A lone tyrosine sits beside a run of leucines and phenylalanines on one helical face of the target, a colicin D immunity protein domain-containing protein from a Bacillota bacterium. An 82-residue minibinder was modelled against this face, meeting it mainly with its first and third helices. All the structures and binding effects described here came from computer prediction, and none was measured in a lab.

Target sequence: MSNREEILNLFRKILSSLLCISMETSDKHLKEKSLKYINEFENEYKSYYNLKKYFISNISEIVDFCNECYEDKDVFDYAEDVEYGLRELVNLSNKKGNN

Starting binder: MEKRDFLKEIQQFLEEFKSIIRKAFRSPKGKFNPATVEEIKKEIKKAADKLLKKFGGNSVVAKIIKEFVERAVKVLEIMSKI

Predicted starting complex, target first:
Amino acid sequence: MSNREEILNLFRKILSSLLCISMETSDKHLKEKSLKYINEFENEYKSYYNLKKYFISNISEIVDFCNECYEDKDVFDYAEDVEYGLRELVNLSNKKGNN
Amino acid sequence: MEKRDFLKEIQQFLEEFKSIIRKAFRSPKGKFNPATVEEIKKEIKKAADKLLKKFGGNSVVAKIIKEFVERAVKVLEIMSKI
């Protein structure tokens, strides 16, 4: 599987996990943030490079959101999947040396 | 009172939805299969329709369920298109 195909699978995992967070959390702040990231994903998905740039540019913010989610046991596992996906995105992006 | 039944039905819907989404893929064990998107959309709509039949089409509950389904369907479409 190519790095691009692996990265696309990471995007799908991140998006579906964010959706699950938005559904399961009773915390309005976590719900609003997860929906915000989903909406931004929806704005960028038609360009692979724009979507990748979006996640890399926002990785610190989205990881901070994941750390907030770890306090909510209903969404803890989904937040782990989001953070893992972001870390792997960086790892795979560095393998090729592409920017 | 119907409030208790309403909360129970919402919880049941969320459990069914969670099961349906899990079928789409597993974190990091499985690869997403875009060929299943249409079947999963059908399953989500079917689960939601069971609740919509219990509540009127213009109720607050029905609006919440419809918005939720619309979001989930959009997310599934995006996953198949990227």

Each round made one or two swaps in the best design so far. Swaps always refer to binder residues.

## Round 1: K74F+I78V

On the binder's third helix, K74 grazed the target's E42, while I78 nestled among target residues L15, F41, E42 and Y45. With both swapped, predicted affinity was far lower. The variant could not be placed reliably on the target, so neither swap can be singled out.

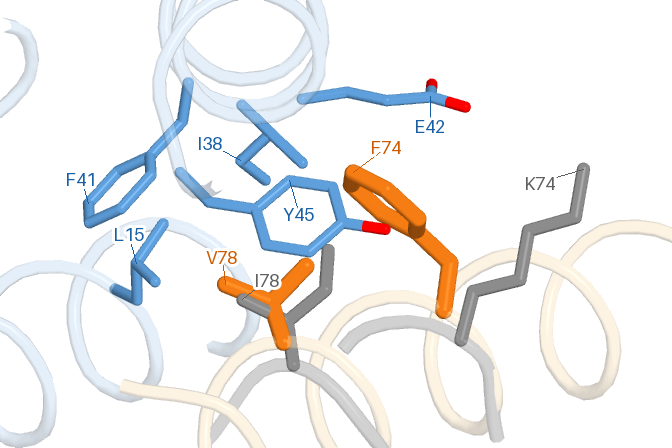
K74F+I78V near target L15, F41, E42 and Y45, with old side chains in gray, new ones in orange and target residues in blue. Dashes in these pictures mark polar contacts in a single prediction; the discussion ignores those that don't recur across predictions.

## Round 2: K18E+R71A

Binder K18 leaned on target Y78. Binder R71 touched the target's L19, hydrogen-bonded to its N39 and formed a salt bridge with its E42. Computed binding went down sharply, and no dependable bound arrangement emerged. Losing R71's contacts or reversing the charge at position 18 could each have been responsible.

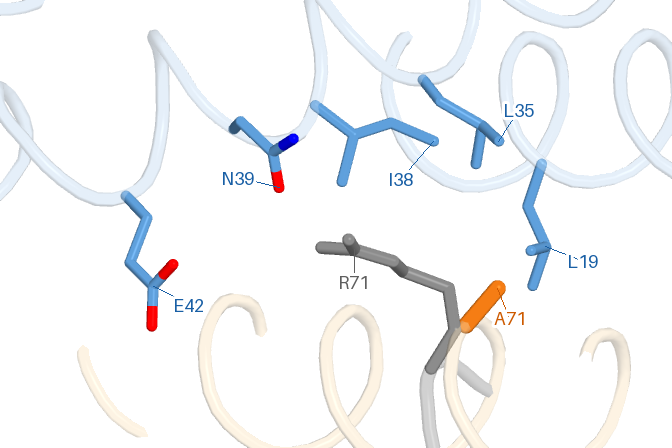
R71A with target L19, L35, N39 and E42.

## Round 3: F17H

F17, on the binder's first helix, rested against target L19 and M23. Histidine here was predicted to weaken binding. Its contacts were uncertain, but a more polar ring is plausibly a poorer partner for two oily side chains.

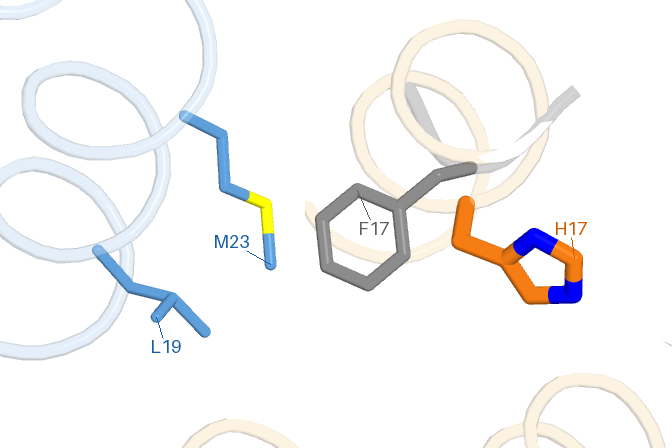
F17H beside target L19 and M23.

## Round 4: I78V+M79Y

Binder I78 occupied the pocket around target L15 and F41. Its neighbor M79 lay against target R12 and S16, with a backbone hydrogen bond to R12. The pair ranked far lower and gave no trustworthy complex. Valine may have underfilled the pocket, or tyrosine may have crowded the target helix.

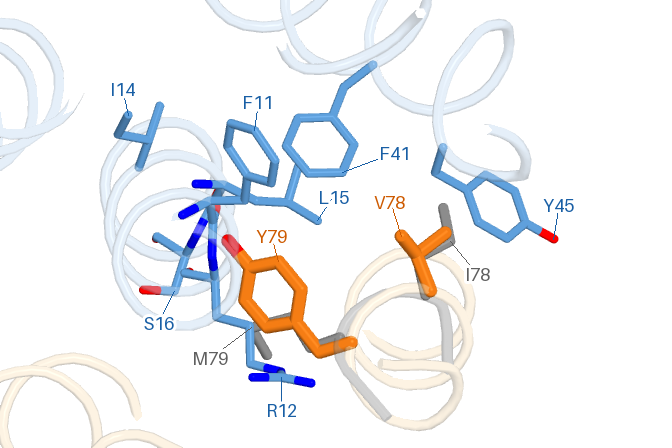
I78V+M79Y laid onto the earlier design's pose, near target R12, L15, S16, F41 and Y45.

## Round 5: I82F

The binder's last residue, I82, tucked against target L8, F11, R12, F41 and Y45. Phenylalanine was computed to be unfavorable, and the binder's placement became unclear. Both side chains are hydrophobic, so the likely problem was the size and shape of the rigid ring.

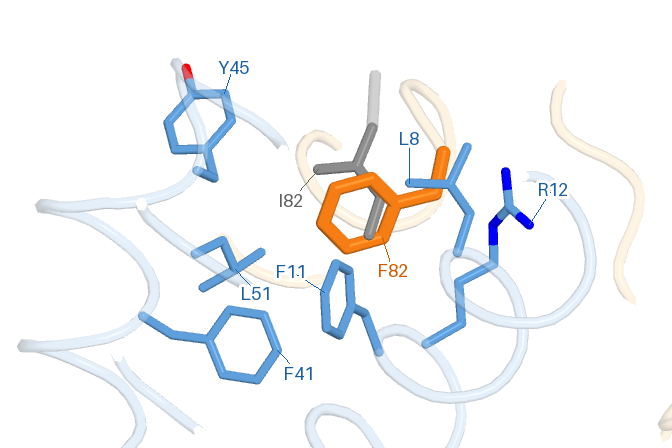
I82F among target L8, F11, R12, F41 and Y45.

## Round 6: I78F

This time I78 changed alone, putting a ring where isoleucine had met target L15, F41, E42 and Y45. Predicted affinity was much lower. There was no reliable structure to inspect, but the result suggests that this pocket needs a particular shape as well as a greasy occupant.

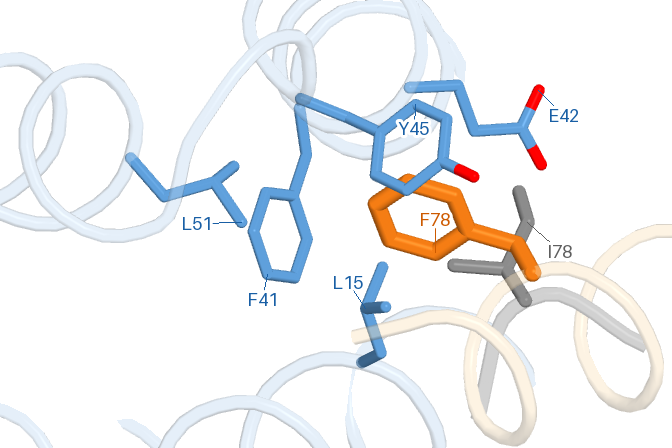
I78F with target L15, F41, E42 and Y45.

## Round 7: R71L+K81D

Two positive charges left the third helix: R71, which reached target L19, N39 and E42, and K81, which lay on target Y45. Computed binding went up, and this became the best design so far.

L71 gave up the polar bonds and settled against target L19 and L35. D81 still touched Y45, while binder I82 lost contact with target R12. Leucine probably suits that nonpolar patch, though the aspartate may share the credit.

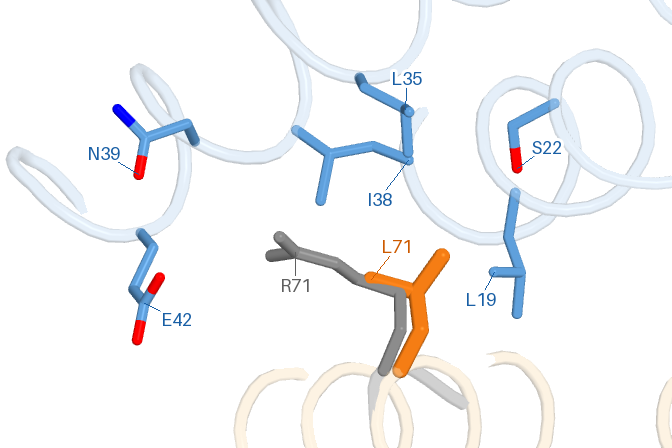
R71L with target L19, L35, N39 and E42.

## Round 8: A72S+I78V

Binder A72 only brushed target L19 and M23, whereas I78 remained seated between target L15, F41, E42 and Y45. These swaps were predicted to weaken binding greatly, leaving the complex unresolved. I78V had now fared badly with three different partners, which points toward the shorter side chain without isolating it.

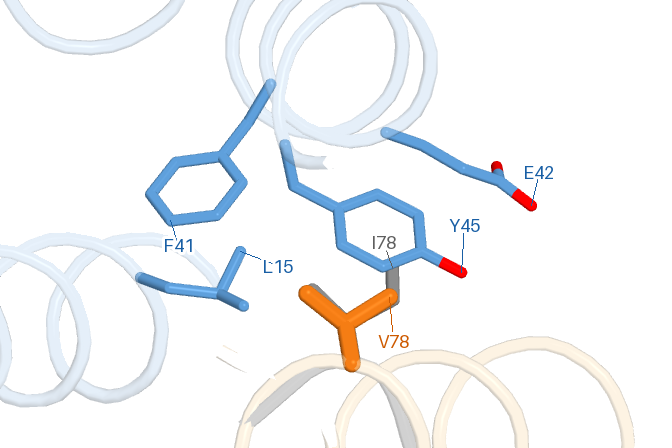
I78V with target L15, F41, E42 and Y45.

## Round 9: G30T+F32D

In the loop after the binder's first helix, G30 had no lasting target contact and F32 lay against target R12. The variant ranked lower.

Neither new residue held on to the target. Elsewhere, binder I21 picked up target L19 and binder I82 lost target Y45. Aspartate might seem a natural partner for arginine, but no steady salt bridge appeared, and a ring resting on R12 may serve better.

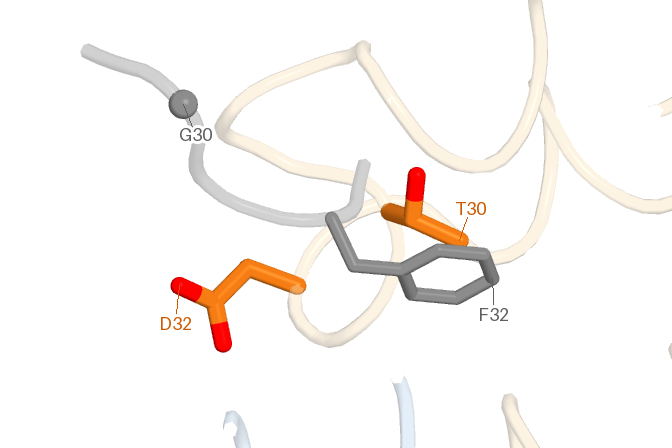
G30T+F32D, with the old binder laid onto the new pose and no target residue near enough to draw.

## Round 10: K42E+I82L

Binder K42, on the second helix, made no steady contact, while I82 touched target L8, F11, F41 and Y45. Predicted affinity was higher, and both swaps were kept.

L82 retained F11, F41 and Y45, let go of L8 and regained target R12. The binder's new E42 stayed out of the interface. Leucine may fit this hollow better than isoleucine or phenylalanine, although an indirect effect of the charge reversal is also possible.

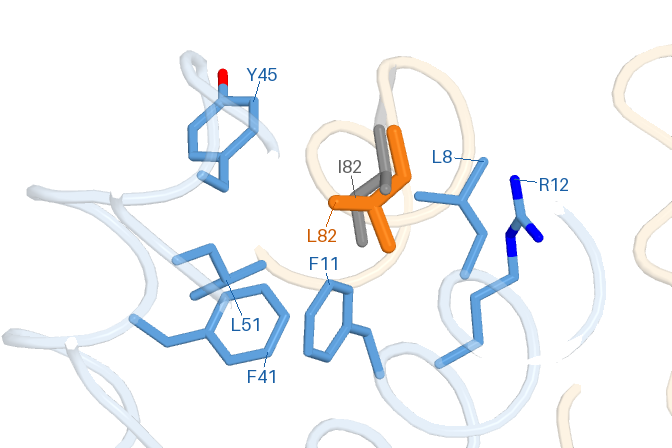
I82L among target L8, F11, R12, F41 and Y45.

## Round 11: L14I+F17I

Binder L14 and F17 had both touched target M23 at the start, but by now neither made a consistent contact. Changing both to isoleucine was computed to be favorable, giving a new best design so far.

Both isoleucines met M23, and I14 also reached target E24. Binder K18 gained contact with target C20 and Y78, including a hydrogen bond to Y78. In exchange, binder I21 left M23, binder F25 left target L19, and binder R22 lost its salt bridge to E24. The first helix seems to have reseated itself.

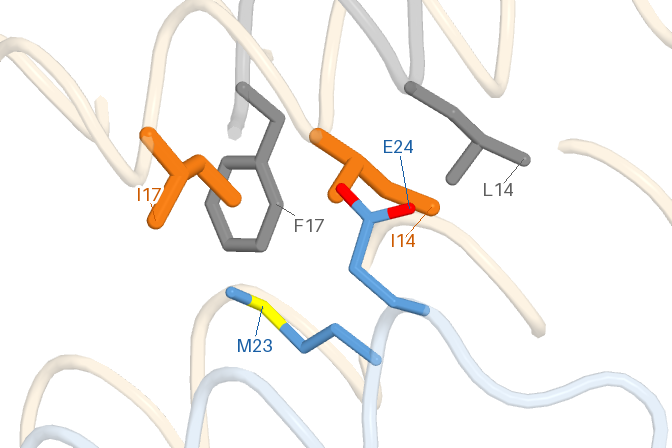
L14I+F17I beside target M23 and E24.

## Round 12: F32Y+I78W

Binder F32 rested on target R12 and made a backbone hydrogen bond to target N9, while I78 filled its usual pocket. Enlarging both sent computed binding steeply down, with no convincing docked arrangement. Given the earlier phenylalanine result at 78, the bulky tryptophan is the likelier cause.

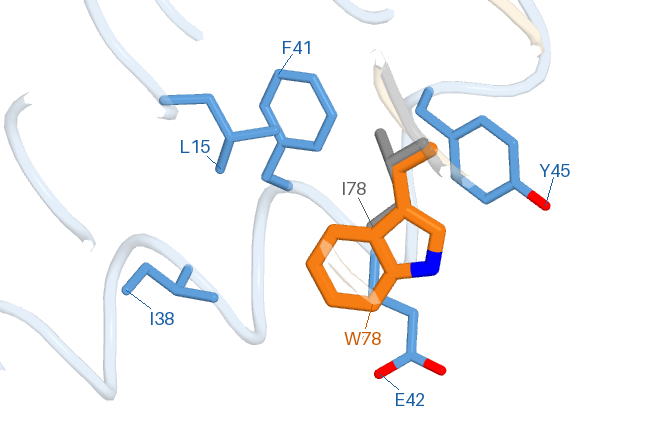
I78W with target L15, I38, F41, E42 and Y45.

## Round 13: I17F+V75P

Binder I17 touched target M23, and V75 sat against target L15 and L19. This combination ranked much lower.

Both new residues kept those partners. However, binder I14 lost target M23 and E24, K18 traded target C20 for M23, and M79 gained target S16. Proline lacks the backbone hydrogen that helps hold a helix together, so it may have strained the third helix. Undoing part of round 11 could also have contributed.

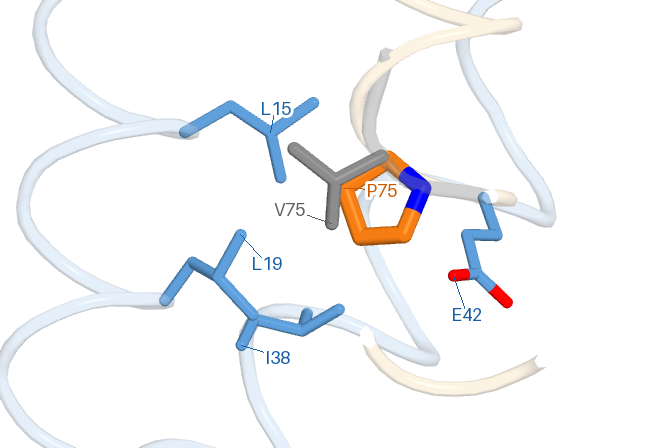
V75P with target L15, L19, I38 and E42.

## Round 14: A72M+I78S

Binder A72 lay just within reach of target L19, and I78 was lodged against target L15, F41, E42 and Y45. The swaps were computed to be strongly unfavorable, and the new contacts could not be trusted. Small, polar serine would probably leave the pocket unfilled, while methionine might crowd the surface nearby.

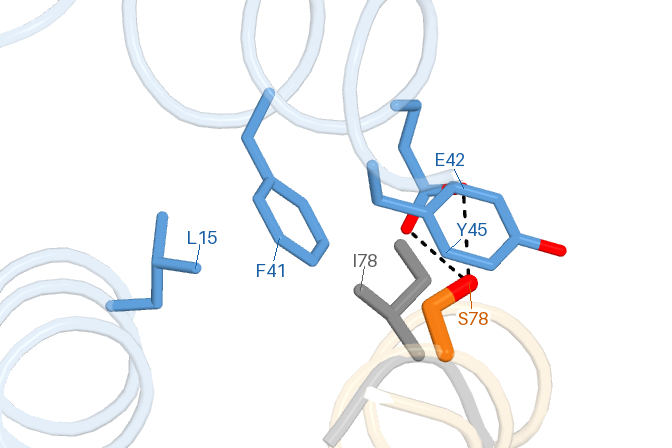
I78S with target L15, F41, E42 and Y45.

## Round 15: F32Q+I78T

Polar side chains replaced binder F32, which met target N9 and R12, and I78, in the pocket by target F41. Predicted affinity was far lower, with no clear binding position. Threonine branches like isoleucine but is shorter and carries a hydroxyl, a likely mismatch here. Losing the loop's ring may have added to the cost.

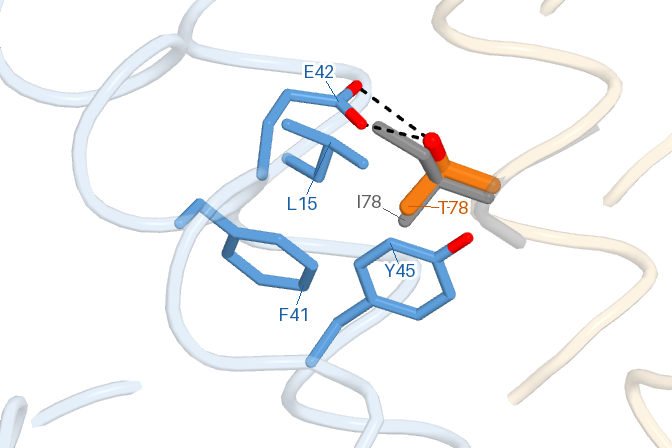
I78T with target L15, F41, E42 and Y45.

## Round 16: I20L

I20, on the binder's first helix, had no persistent contact with the target. Leucine was predicted to strengthen binding and was carried forward. It made no steady contact either, so the interface does not explain the gain. Leucine's greater liking for helices is one possible reason.

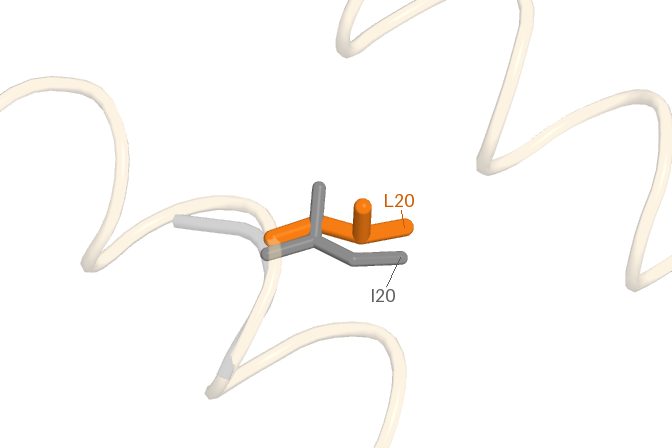
I20L, with no target residue close enough to be shown.

## Round 17: K74Y

By this stage binder K74 lay along target E42 and formed a salt bridge with it. With tyrosine in its place, computed binding went down a long way.

Y74 still touched E42 but could not pair with its charge, which is the most likely explanation. Binder Q11 and I14 also lost their hold on target E24, while M79 gained target S16.

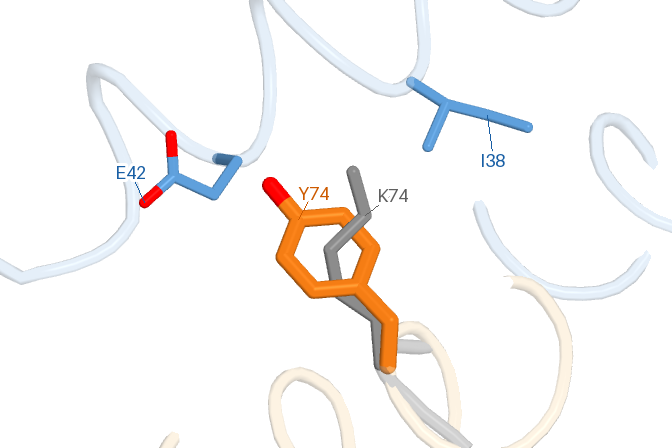
K74Y beside target I38 and E42.

## Round 18: E15P+F32D

Binder E15 sat near the like-charged target E24, and F32 engaged target N9 and R12. The variant ranked far lower.

Neither replacement made a steady contact. Binder Q11 and I14 parted from E24 and K31 from target M1, though I21 gained target L19 and M79 gained target S16. Any relief from charge repulsion was probably outweighed by a proline inside the first helix, the loosened loop, or both.

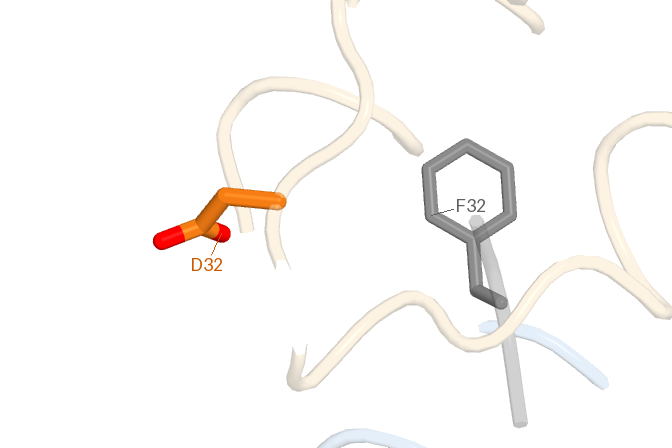
F32D, with the old binder laid onto the new pose and no target residue within drawing range.

## The resulting design

The best design overall came from round 16. It carried L14I+F17I+I20L+K42E+R71L+K81D+I82L, ranked far higher than the start and had a confidently predicted interface.

Final binder: MEKRDFLKEIQQFIEEIKSLIRKAFRSPKGKFNPATVEEIKEEIKKAADKLLKKFGGNSVVAKIIKEFVELAVKVLEIMSDL

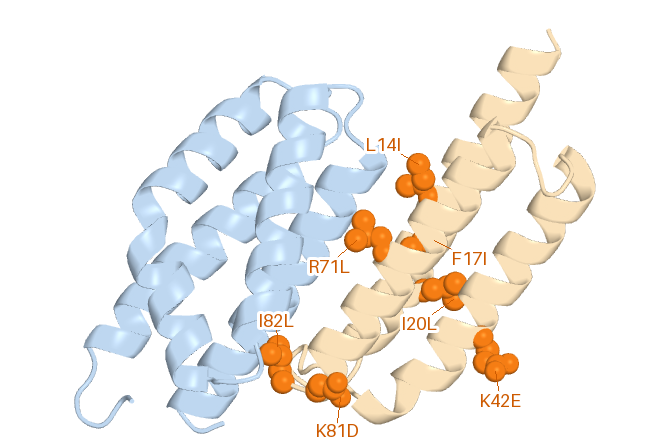
The final complex, with the target in pale blue, the binder in pale orange and side chains that differ from the start as orange spheres.

## What this target wants

The predictions favor a stripe of medium-sized aliphatic side chains along the binder's third helix and tail: L71 on target L19 and L35, V75 on L15 and L19, I78 between L15, F41, E42 and Y45, and L82 on R12, F41 and Y45. Position 78 looks especially strict. Every variant that changed it ranked far lower, although only phenylalanine was tried alone. Beside the stripe, lysine is favored at 74 to pair with target E42.

On the first helix, the predictions favor isoleucines at 14 and 17 together against target M23, with K18 reaching target E24 and Y78, and leucine at 20 away from the contacts. In the loop, they favor keeping F32 against target R12, though it was never changed alone.

They argue against aromatic rings at binder positions 74, 78 and 82, and against histidine at 17. On the weaker evidence of paired swaps, they also disfavor small or polar residues at 78, aspartate at 32 and proline in either contacting helix.